User: The target is a Knr4/Smi1-like domain-containing protein from Phytohabitans flavus.

Target sequence: MSVLRPLWTEVTDWLSANAPGTLDDLRLPAGPARLREAEEEIGFSMPAELAEWWQLHDGTDTEASSLLPGYYMHGVSEMLNDWRIWRDVGLEVYLDQVQPEDSPEAGGPAYAFRPDFLPIGGDGAGNNIFVDCRPGARHACLMDYDHEAGALQPPLYASLADLLTQVSHAFRTGEPVRHRTPVVSEGRLSWDFA

Starting nanobody, numbered sequentially along the chain: QVQLQESGGGLVQAGGSLRLSCAASGTTFRLLDSGWYRQAPGKERELVAGIFGFALTVYADSVKSRFTISRDNAKNTVYLQMNSLKPEDTAVYYCAAIISGFSPRLYWGQGTQVTVSS

Predicted starting complex, target first:
Amino acid sequence: MSVLRPLWTEVTDWLSANAPGTLDDLRLPAGPARLREAEEEIGFSMPAELAEWWQLHDGTDTEASSLLPGYYMHGVSEMLNDWRIWRDVGLEVYLDQVQPEDSPEAGGPAYAFRPDFLPIGGDGAGNNIFVDCRPGARHACLMDYDHEAGALQPPLYASLADLLTQVSHAFRTGEPVRHRTPVVSEGRLSWDFA
Amino acid sequence: QVQLQESGGGLVQAGGSLRLSCAASGTTFRLLDSGWYRQAPGKERELVAGIFGFALTVYADSVKSRFTISRDNAKNTVYLQMNSLKPEDTAVYYCAAIISGFSPRLYWGQGTQVTVSS
């Protein structure tokens, strides 16, 4: 069952009142056919919560608006773009270098990009926030992929629901999320380093 | 328009050296993972040298100890120093780089001919 819908309603109510430009910047939801196409390419079914995320919105096409502190918001097309690029880099490194073993479980170490990492945002410097689709207790946690250092420890958020919970809390209280506070400029939400 | 521009190719005698340069233009975003590829007639394009992450370098076995890749982040430029060249190094050399932005993108240069005569 969806835990994102009530949280999404809280977020969009706040955006409507406080940052309507950001609400307007959200692309229309990805349709089921688009999600199936993406799953065909990545070769596995994405976590149900991530599929729900993209059925609420399909990211933005602007750097000026984000619900992700420290990251631009990607839709399905940007997810596939980043996935293809980093998968191909990972294949080059993996084929030509001896590497430590990655953790078999979500939330654990990984030293190159893995096909079961699904990017949902980027920071303009070659890093991604991603949904970690490895199995285990932290399946579908949100991680930081540093293209120079790999998957950074610990996870950024336990889930997309955890992310939206923290974002909604920051809207109500002004308290930082990962050292960033919400700022509205010209009707658009961004996140300043606190 | 973002472009990668290669220079430094040409004709050289076996045992000689060349230095290839690849500069990004039309962008203020940094070069990320970068590399040099080559393609000889009738052969598939192969990775010659890559620079990944902070300082990880990768070389094809056929060029190890003879070729050195480096990057100047301030100039958005990647280099390939090629020493002790052999006739089998004859190929078109292509620069490739991932450039950051809203979403990263892969760019290729137009290629520069390297010909090593015996």

Advisor: All structures and outcomes here are computed, and none has been tested by experiment.

User: What does Gly101Asp do in the nanobody's CDR3?

Advisor: Gly101 only grazes the target's Tyr72 and Gly124. The variant comes out far behind in the prediction, with no reliable pose. The starting loop may depend on glycine's flexibility or small size, so the starting design remains the reference.

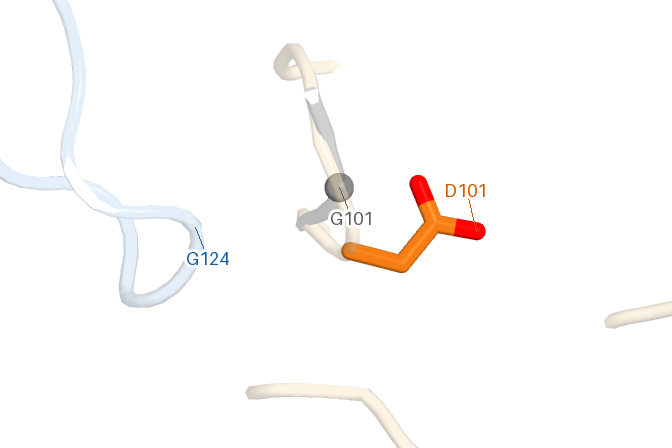
Gly101Asp near target Gly124, with the old side chain in gray, the new one in orange and target residues in blue. Throughout, dashed lines are the polar contacts of just the one model drawn; the text follows the consensus of the predictions, so the two can differ.

User: What about Phe29Val, Phe54Val, Leu56Tyr and Phe102Lys together?

Advisor: Phe29 brushes target Glu63 and Gly124, Phe54 rests on Glu148, and Leu56 meets Val93 and Gln97. Phe102 lies against target Asp61, Thr62, Glu63, Tyr72, His74 and Glu78, with a backbone hydrogen bond to His74. This variant is much less likely to bind, by the model, and finds no convincing placement. Losing the well-surrounded Phe102 ring is a plausible cause, though no swap is isolated.

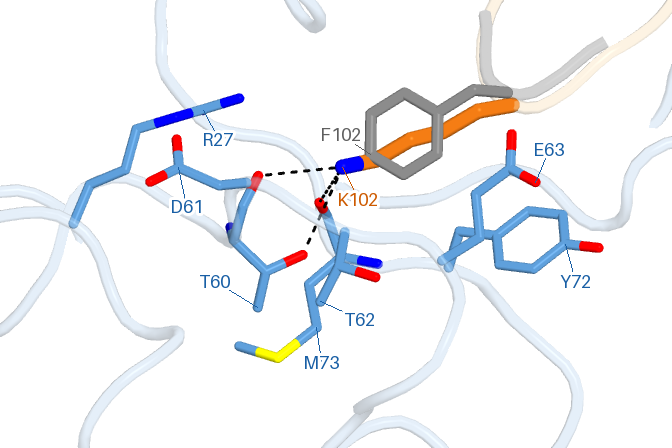
Phe102Lys beside target Asp61, Thr62, Glu63 and Tyr72.

User: And Gly101Leu?

Advisor: This replaces the same glycine at the edge of target Tyr72 and Gly124. It underperforms badly in silico, again without a dependable pose. Since acidic and hydrophobic replacements both fare poorly, I suspect size or backbone shape matters more than charge in this version of the loop.

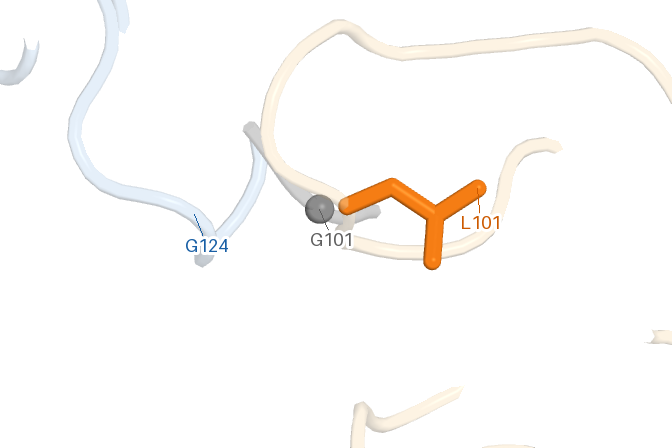
Gly101Leu next to target Gly124.

User: How does Pro104Leu in CDR3 fare?

Advisor: Pro104 sits against Asp82, Ile85 and Trp86 on a target helix, and its backbone hydrogen-bonds to Asn81. The variant comes out ahead in the prediction and becomes the reference. Leu104 keeps those contacts and adds a backbone hydrogen bond to Asp82, as the binder's Ser103 loses its own bond there. Unlike proline, leucine has a backbone NH to donate, which probably helps while its side chain covers the hydrophobic patch.

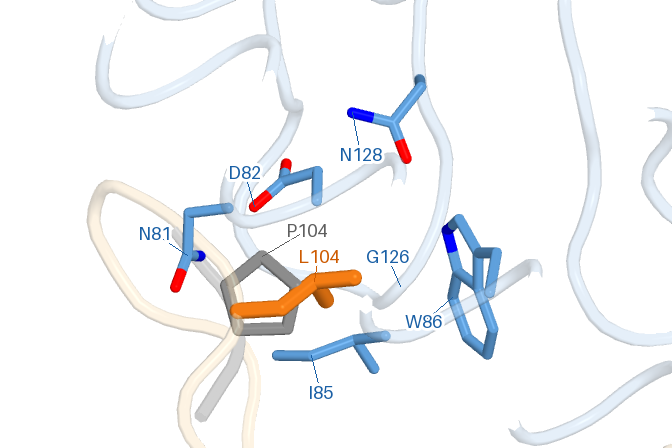
Pro104Leu against target Asn81, Asp82, Ile85 and Trp86.

User: What happens with Asp33Tyr in CDR1?

Advisor: In the reference, Asp33 makes only glancing contact with target Trp86, Val89 and His147. With tyrosine, the nanobody is more likely to bind, by the model, and the swap is carried forward. The pose shifts and Tyr33 settles on Val89. The binder's framework residue Tyr37 gives up a hydrogen bond to target Glu92, instead touching Val89 and bonding to its backbone. An aromatic ring likely suits this greasy surface better than a carboxylate.

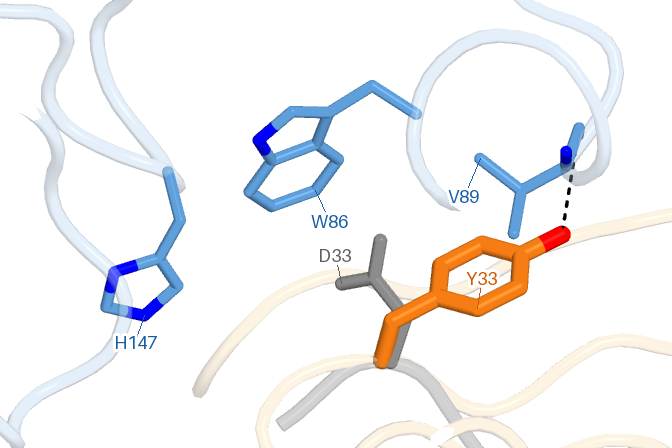
Asp33Tyr among target Trp86, Val89 and His147.

User: What does Ser100Ala do in CDR3?

Advisor: Ser100 hydrogen-bonds to the backbone of target Gly124 and Gly126 and touches Ala125. The prediction comes out about level, so serine stays. Ala100 keeps the Ala125 contact without either bond, suggesting that fitting against this loop matters more than the hydroxyl.

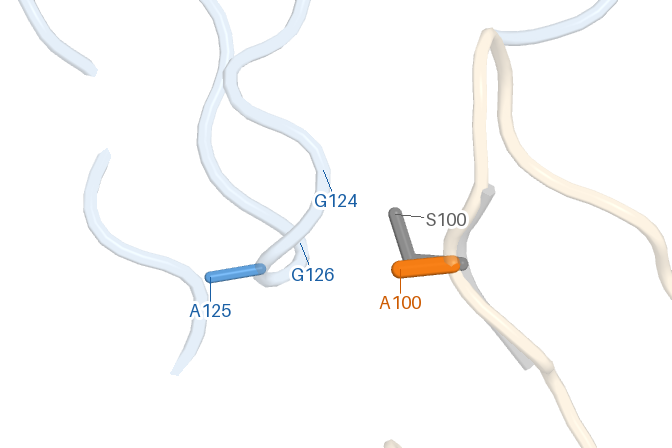
Ser100Ala at target Gly124, Ala125 and Gly126.

User: And Gly53Ser in CDR2?

Advisor: Gly53 is only marginally in contact with target Glu148. The variant performs much like the reference in silico and is not kept. Ser53 does hydrogen-bond to target His147 and Glu148, but such bonds may merely replace ones with water.

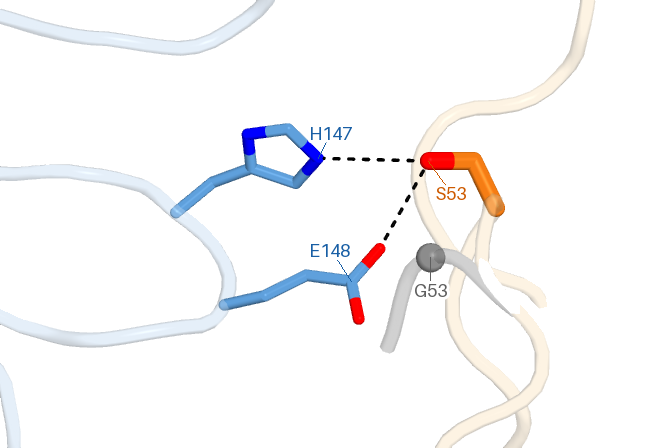
Gly53Ser beside target His147 and Glu148.

User: What about Ile98Phe in CDR3?

Advisor: Ile98 nestles against target Ile85, Trp86 and Val89. Phenylalanine comes out behind in the prediction. It touches the same residues, while the binder's Tyr37 stops packing against Val89. The contacts give no firm explanation, but a broad, rigid ring may fit this spot less well.

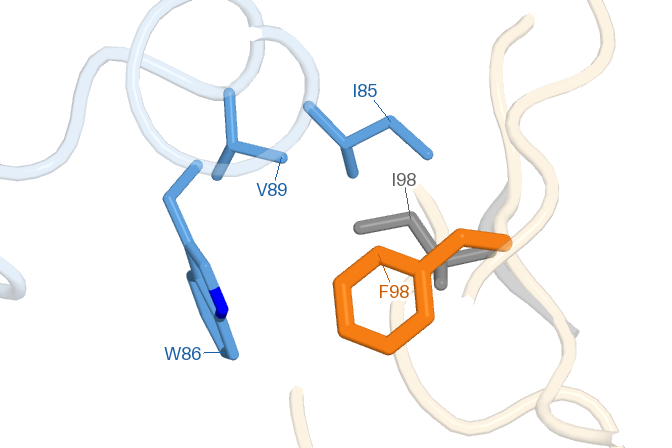
Ile98Phe against target Ile85, Trp86 and Val89.

User: How does Val58Ile in CDR2 compare?

Advisor: Val58 leans on target Tyr94. By the model, the variant is about as likely to bind as the reference, which stays. Ile58 also reaches target Gln97, but extra contact at what seems to be the rim apparently adds little.

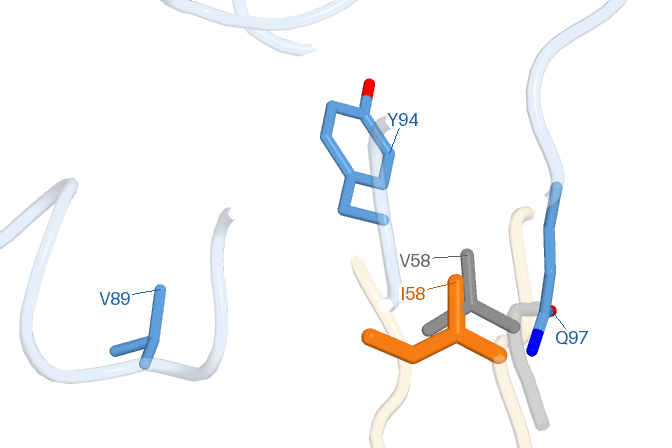
Val58Ile near target Tyr94 and Gln97.

User: What about Ser100Asn?

Advisor: Serine here touches target Ala125 and bonds to the backbone of Gly124 and Gly126. Asparagine underperforms in silico. It bonds to and rests on Gly124 but loses Ala125 and Gly126. Since alanine is tolerated without any of these bonds, the larger side chain is the likelier problem.

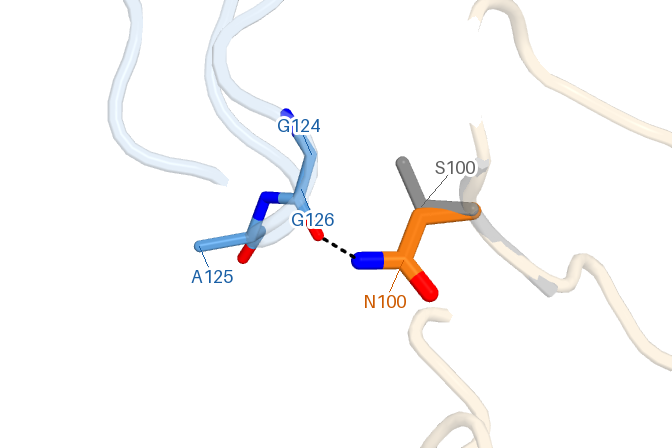
Ser100Asn beside target Gly124, Ala125 and Gly126.

User: Suppose Phe52Ala, Gly53Gln, Leu104Gln and Leu106Met are combined?

Advisor: Phe52 covers target Trp86 and Leu91, Gly53 skims Glu148, and Leu106 touches Ile85. Leu104 lies on target Asp82, Ile85 and Trp86, with backbone bonds to Asn81 and Asp82. The combination is less likely to bind, by the model. Gln104 preserves its contacts and adds a hydrogen bond to target Asn128, and Gln53 meets Glu148. However, Ala52 and Met106 hardly reach the target, and the binder's Tyr37 lets go of Val89. Lost hydrophobic packing may outweigh the polar gains, though no single swap can be blamed.

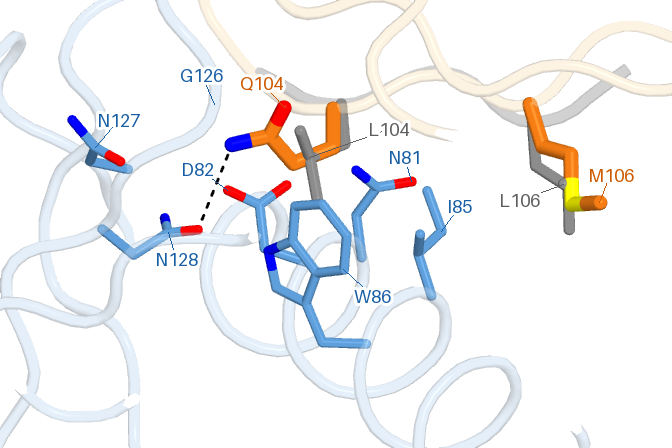
Leu104Gln and Leu106Met near target Asp82, Ile85, Trp86 and Asn128.

User: And Ile98Met?

Advisor: Ile98 contacts target Ile85, Trp86 and Val89. The predicted result is essentially a tie, so isoleucine stays. Met98 keeps Ile85 and Trp86 but loses Val89. The binder's Tyr37 also stops packing there, so that loss alone cannot explain the phenylalanine result. A flexible chain may simply adapt better than a ring.

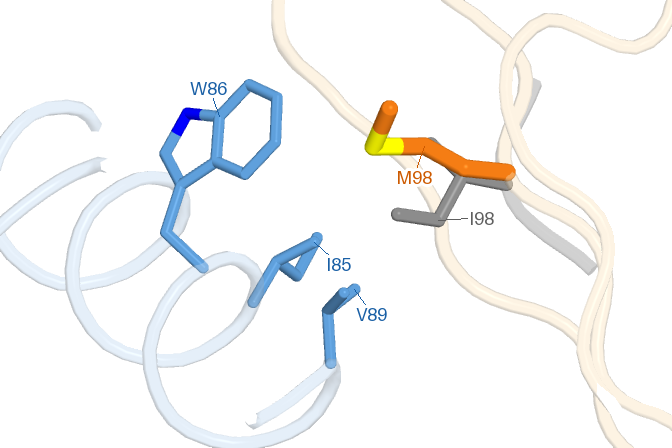
Ile98Met by target Ile85, Trp86 and Val89.

User: What do Leu32Ile, Phe54Gly, Gly101Asp and Ser103Thr do together?

Advisor: Leu32 lies against target Ala125, Gly126 and His147. The others touch the target only lightly: Phe54 at Glu148, Gly101 at Glu63, Tyr72 and Gly124, and Ser103 at His74, Glu78, Asn81 and Asp82. This variant outperforms the reference in silico and replaces it.

Ile32 keeps Gly126 and His147, the Gly54 backbone hydrogen-bonds to Glu148, and Thr103 packs against His74 and Glu78. The binder's Arg30 and Ser100 also gain bonds to the backbone of target Gly124 and Ala125, respectively. A closer fit to these loops may explain the gain, but the credit belongs to the set. Asp101 still makes little contact, so its poor showing in the starting design seems to depend on context.

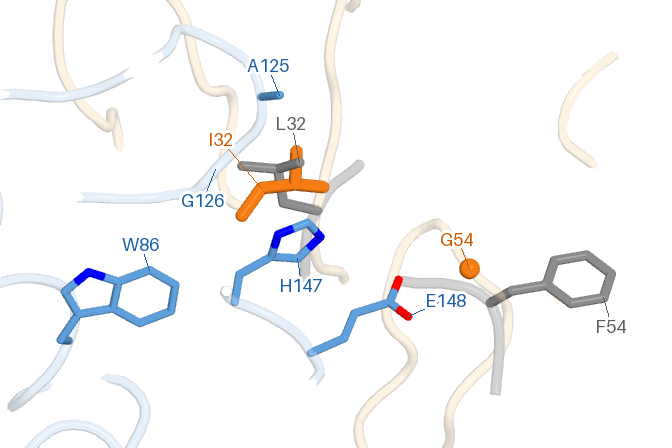
Leu32Ile and Phe54Gly near target Gly126, His147 and Glu148.

User: How about Ile32Val, Ile98Thr, Ser100Asn and Thr103Ser?

Advisor: Ile32 touches target Gly126 and His147, Ile98 touches Ile85 and Val89, and Thr103 meets His74 and Glu78. Ser100 fits against target Gly124 and Ala125, bonding to the backbone of Ala125 and Gly126. The variant falls far behind in the prediction and has no trustworthy pose. Asn100 is already unfavorable alone, and trimming the other side chains may compound that.

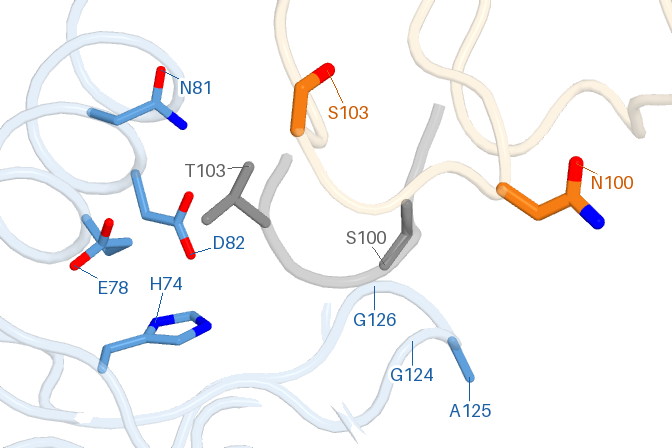
Ser100Asn and Thr103Ser, overlaid on the reference pose, near target His74, Glu78 and Gly124 to Gly126.

User: What does Ile32Asn do by itself?

Advisor: Ile32 rests on target Gly126 and His147. The swap makes the nanobody less likely to bind, by the model. Asn32 retains Gly126 and hydrogen-bonds to the backbone of Ala125, but it loses His147, and the binder's Arg30 comes away from Gly124. The new bond probably cannot make up for the lost nonpolar fit.

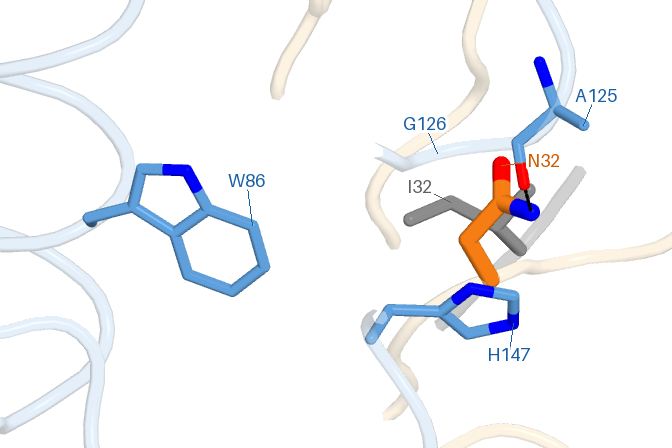
Ile32Asn beside target Ala125, Gly126 and His147.

User: And Tyr33Trp, Ser100Tyr, Phe102Tyr and Leu104Lys?

Advisor: Tyr33 covers target Val89 and Leu91, and Ser100 hugs Gly124 to Gly126. Phe102 occupies the site around target Glu63, Tyr72 and His74, while Leu104 sits on Asp82, Ile85 and Trp86. In silico, the variant underperforms by a wide margin, leaving no credible pose to inspect. Bulk at position 100 and a charge beside the hydrophobic patch are both suspects, but their effects cannot be separated from the rest.

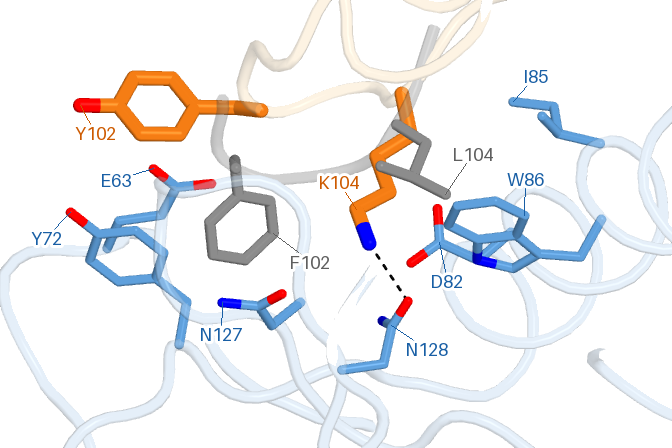
Phe102Tyr and Leu104Lys near target Glu63, Tyr72, Ile85 and Trp86.

User: What about Gly54Glu, Ile98Met, Leu104Phe and Leu106Ile?

Advisor: The Gly54 backbone bonds to target Glu148, and Ile98 touches Ile85 and Val89. Leu104 grips the target helix from Asn81 to Trp86, with Leu106 alongside on Ile85. The variant is far less likely to bind, by the model, and cannot be placed with confidence. Met98 is neutral in an earlier reference, so suspicion falls more on the others. Glu54 might repel Glu148, or Phe104 might crowd the helix.

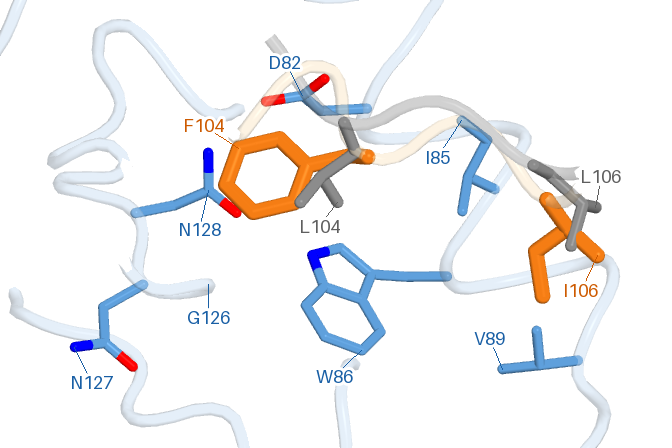
Leu104Phe and Leu106Ile, overlaid on the reference pose, near target Asp82, Ile85 and Trp86.

User: Which design is best overall?

Advisor: It is the one carrying Leu32Ile, Asp33Tyr, Phe54Gly, Gly101Asp, Ser103Thr and Pro104Leu. It comes out far ahead of the start in the prediction, with a confidently modelled interface.

Final sequence: QVQLQESGGGLVQAGGSLRLSCAASGTTFRLIYSGWYRQAPGKERELVAGIFGGALTVYADSVKSRFTISRDNAKNTVYLQMNSLKPEDTAVYYCAAIISDFTLRLYWGQGTQVTVSS

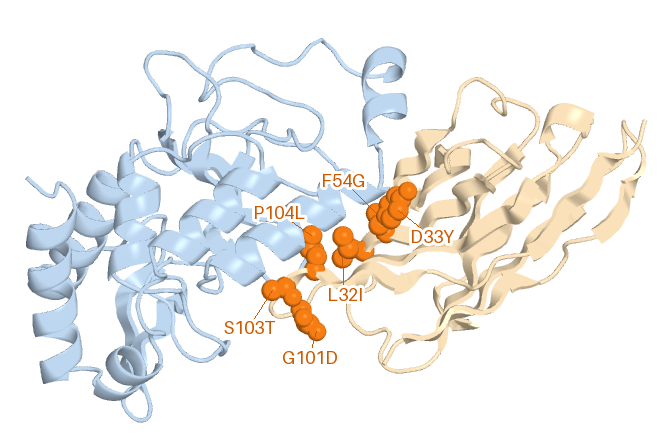
The final complex, with the target in pale blue, the binder in pale orange and side chains that differ from the start as orange spheres.

User: So what does this target want from a binder?

Advisor: The predictions favor hydrophobic cover for the target's Ile85, Trp86, Val89 and Leu91, supplied by the binder's Tyr33, Tyr37, Phe52, Ile98, Leu104 and Leu106. The clearest individual gains come from tyrosine at 33 and leucine at 104, whose backbone also bonds to target Asn81 and Asp82. Position 98 does best with an aliphatic or flexible side chain.

Along the target's Gly124 to Gly126 loop, they favor a small residue at binder position 100 and a nonpolar one at 32. The binder's Phe102 keeps its broad contact around target Tyr72 and His74 from start to finish, although its contribution is never isolated. Thr103 and Gly54 add contacts with target Glu78 and Glu148, respectively, but are supported only as part of a group.

The predictions argue against phenylalanine at 98, asparagine at 32 or 100, and changing Gly101 alone in the starting loop. They also give little reward for extra hydrogen bonds at the edges, especially when hydrophobic packing is lost along the way.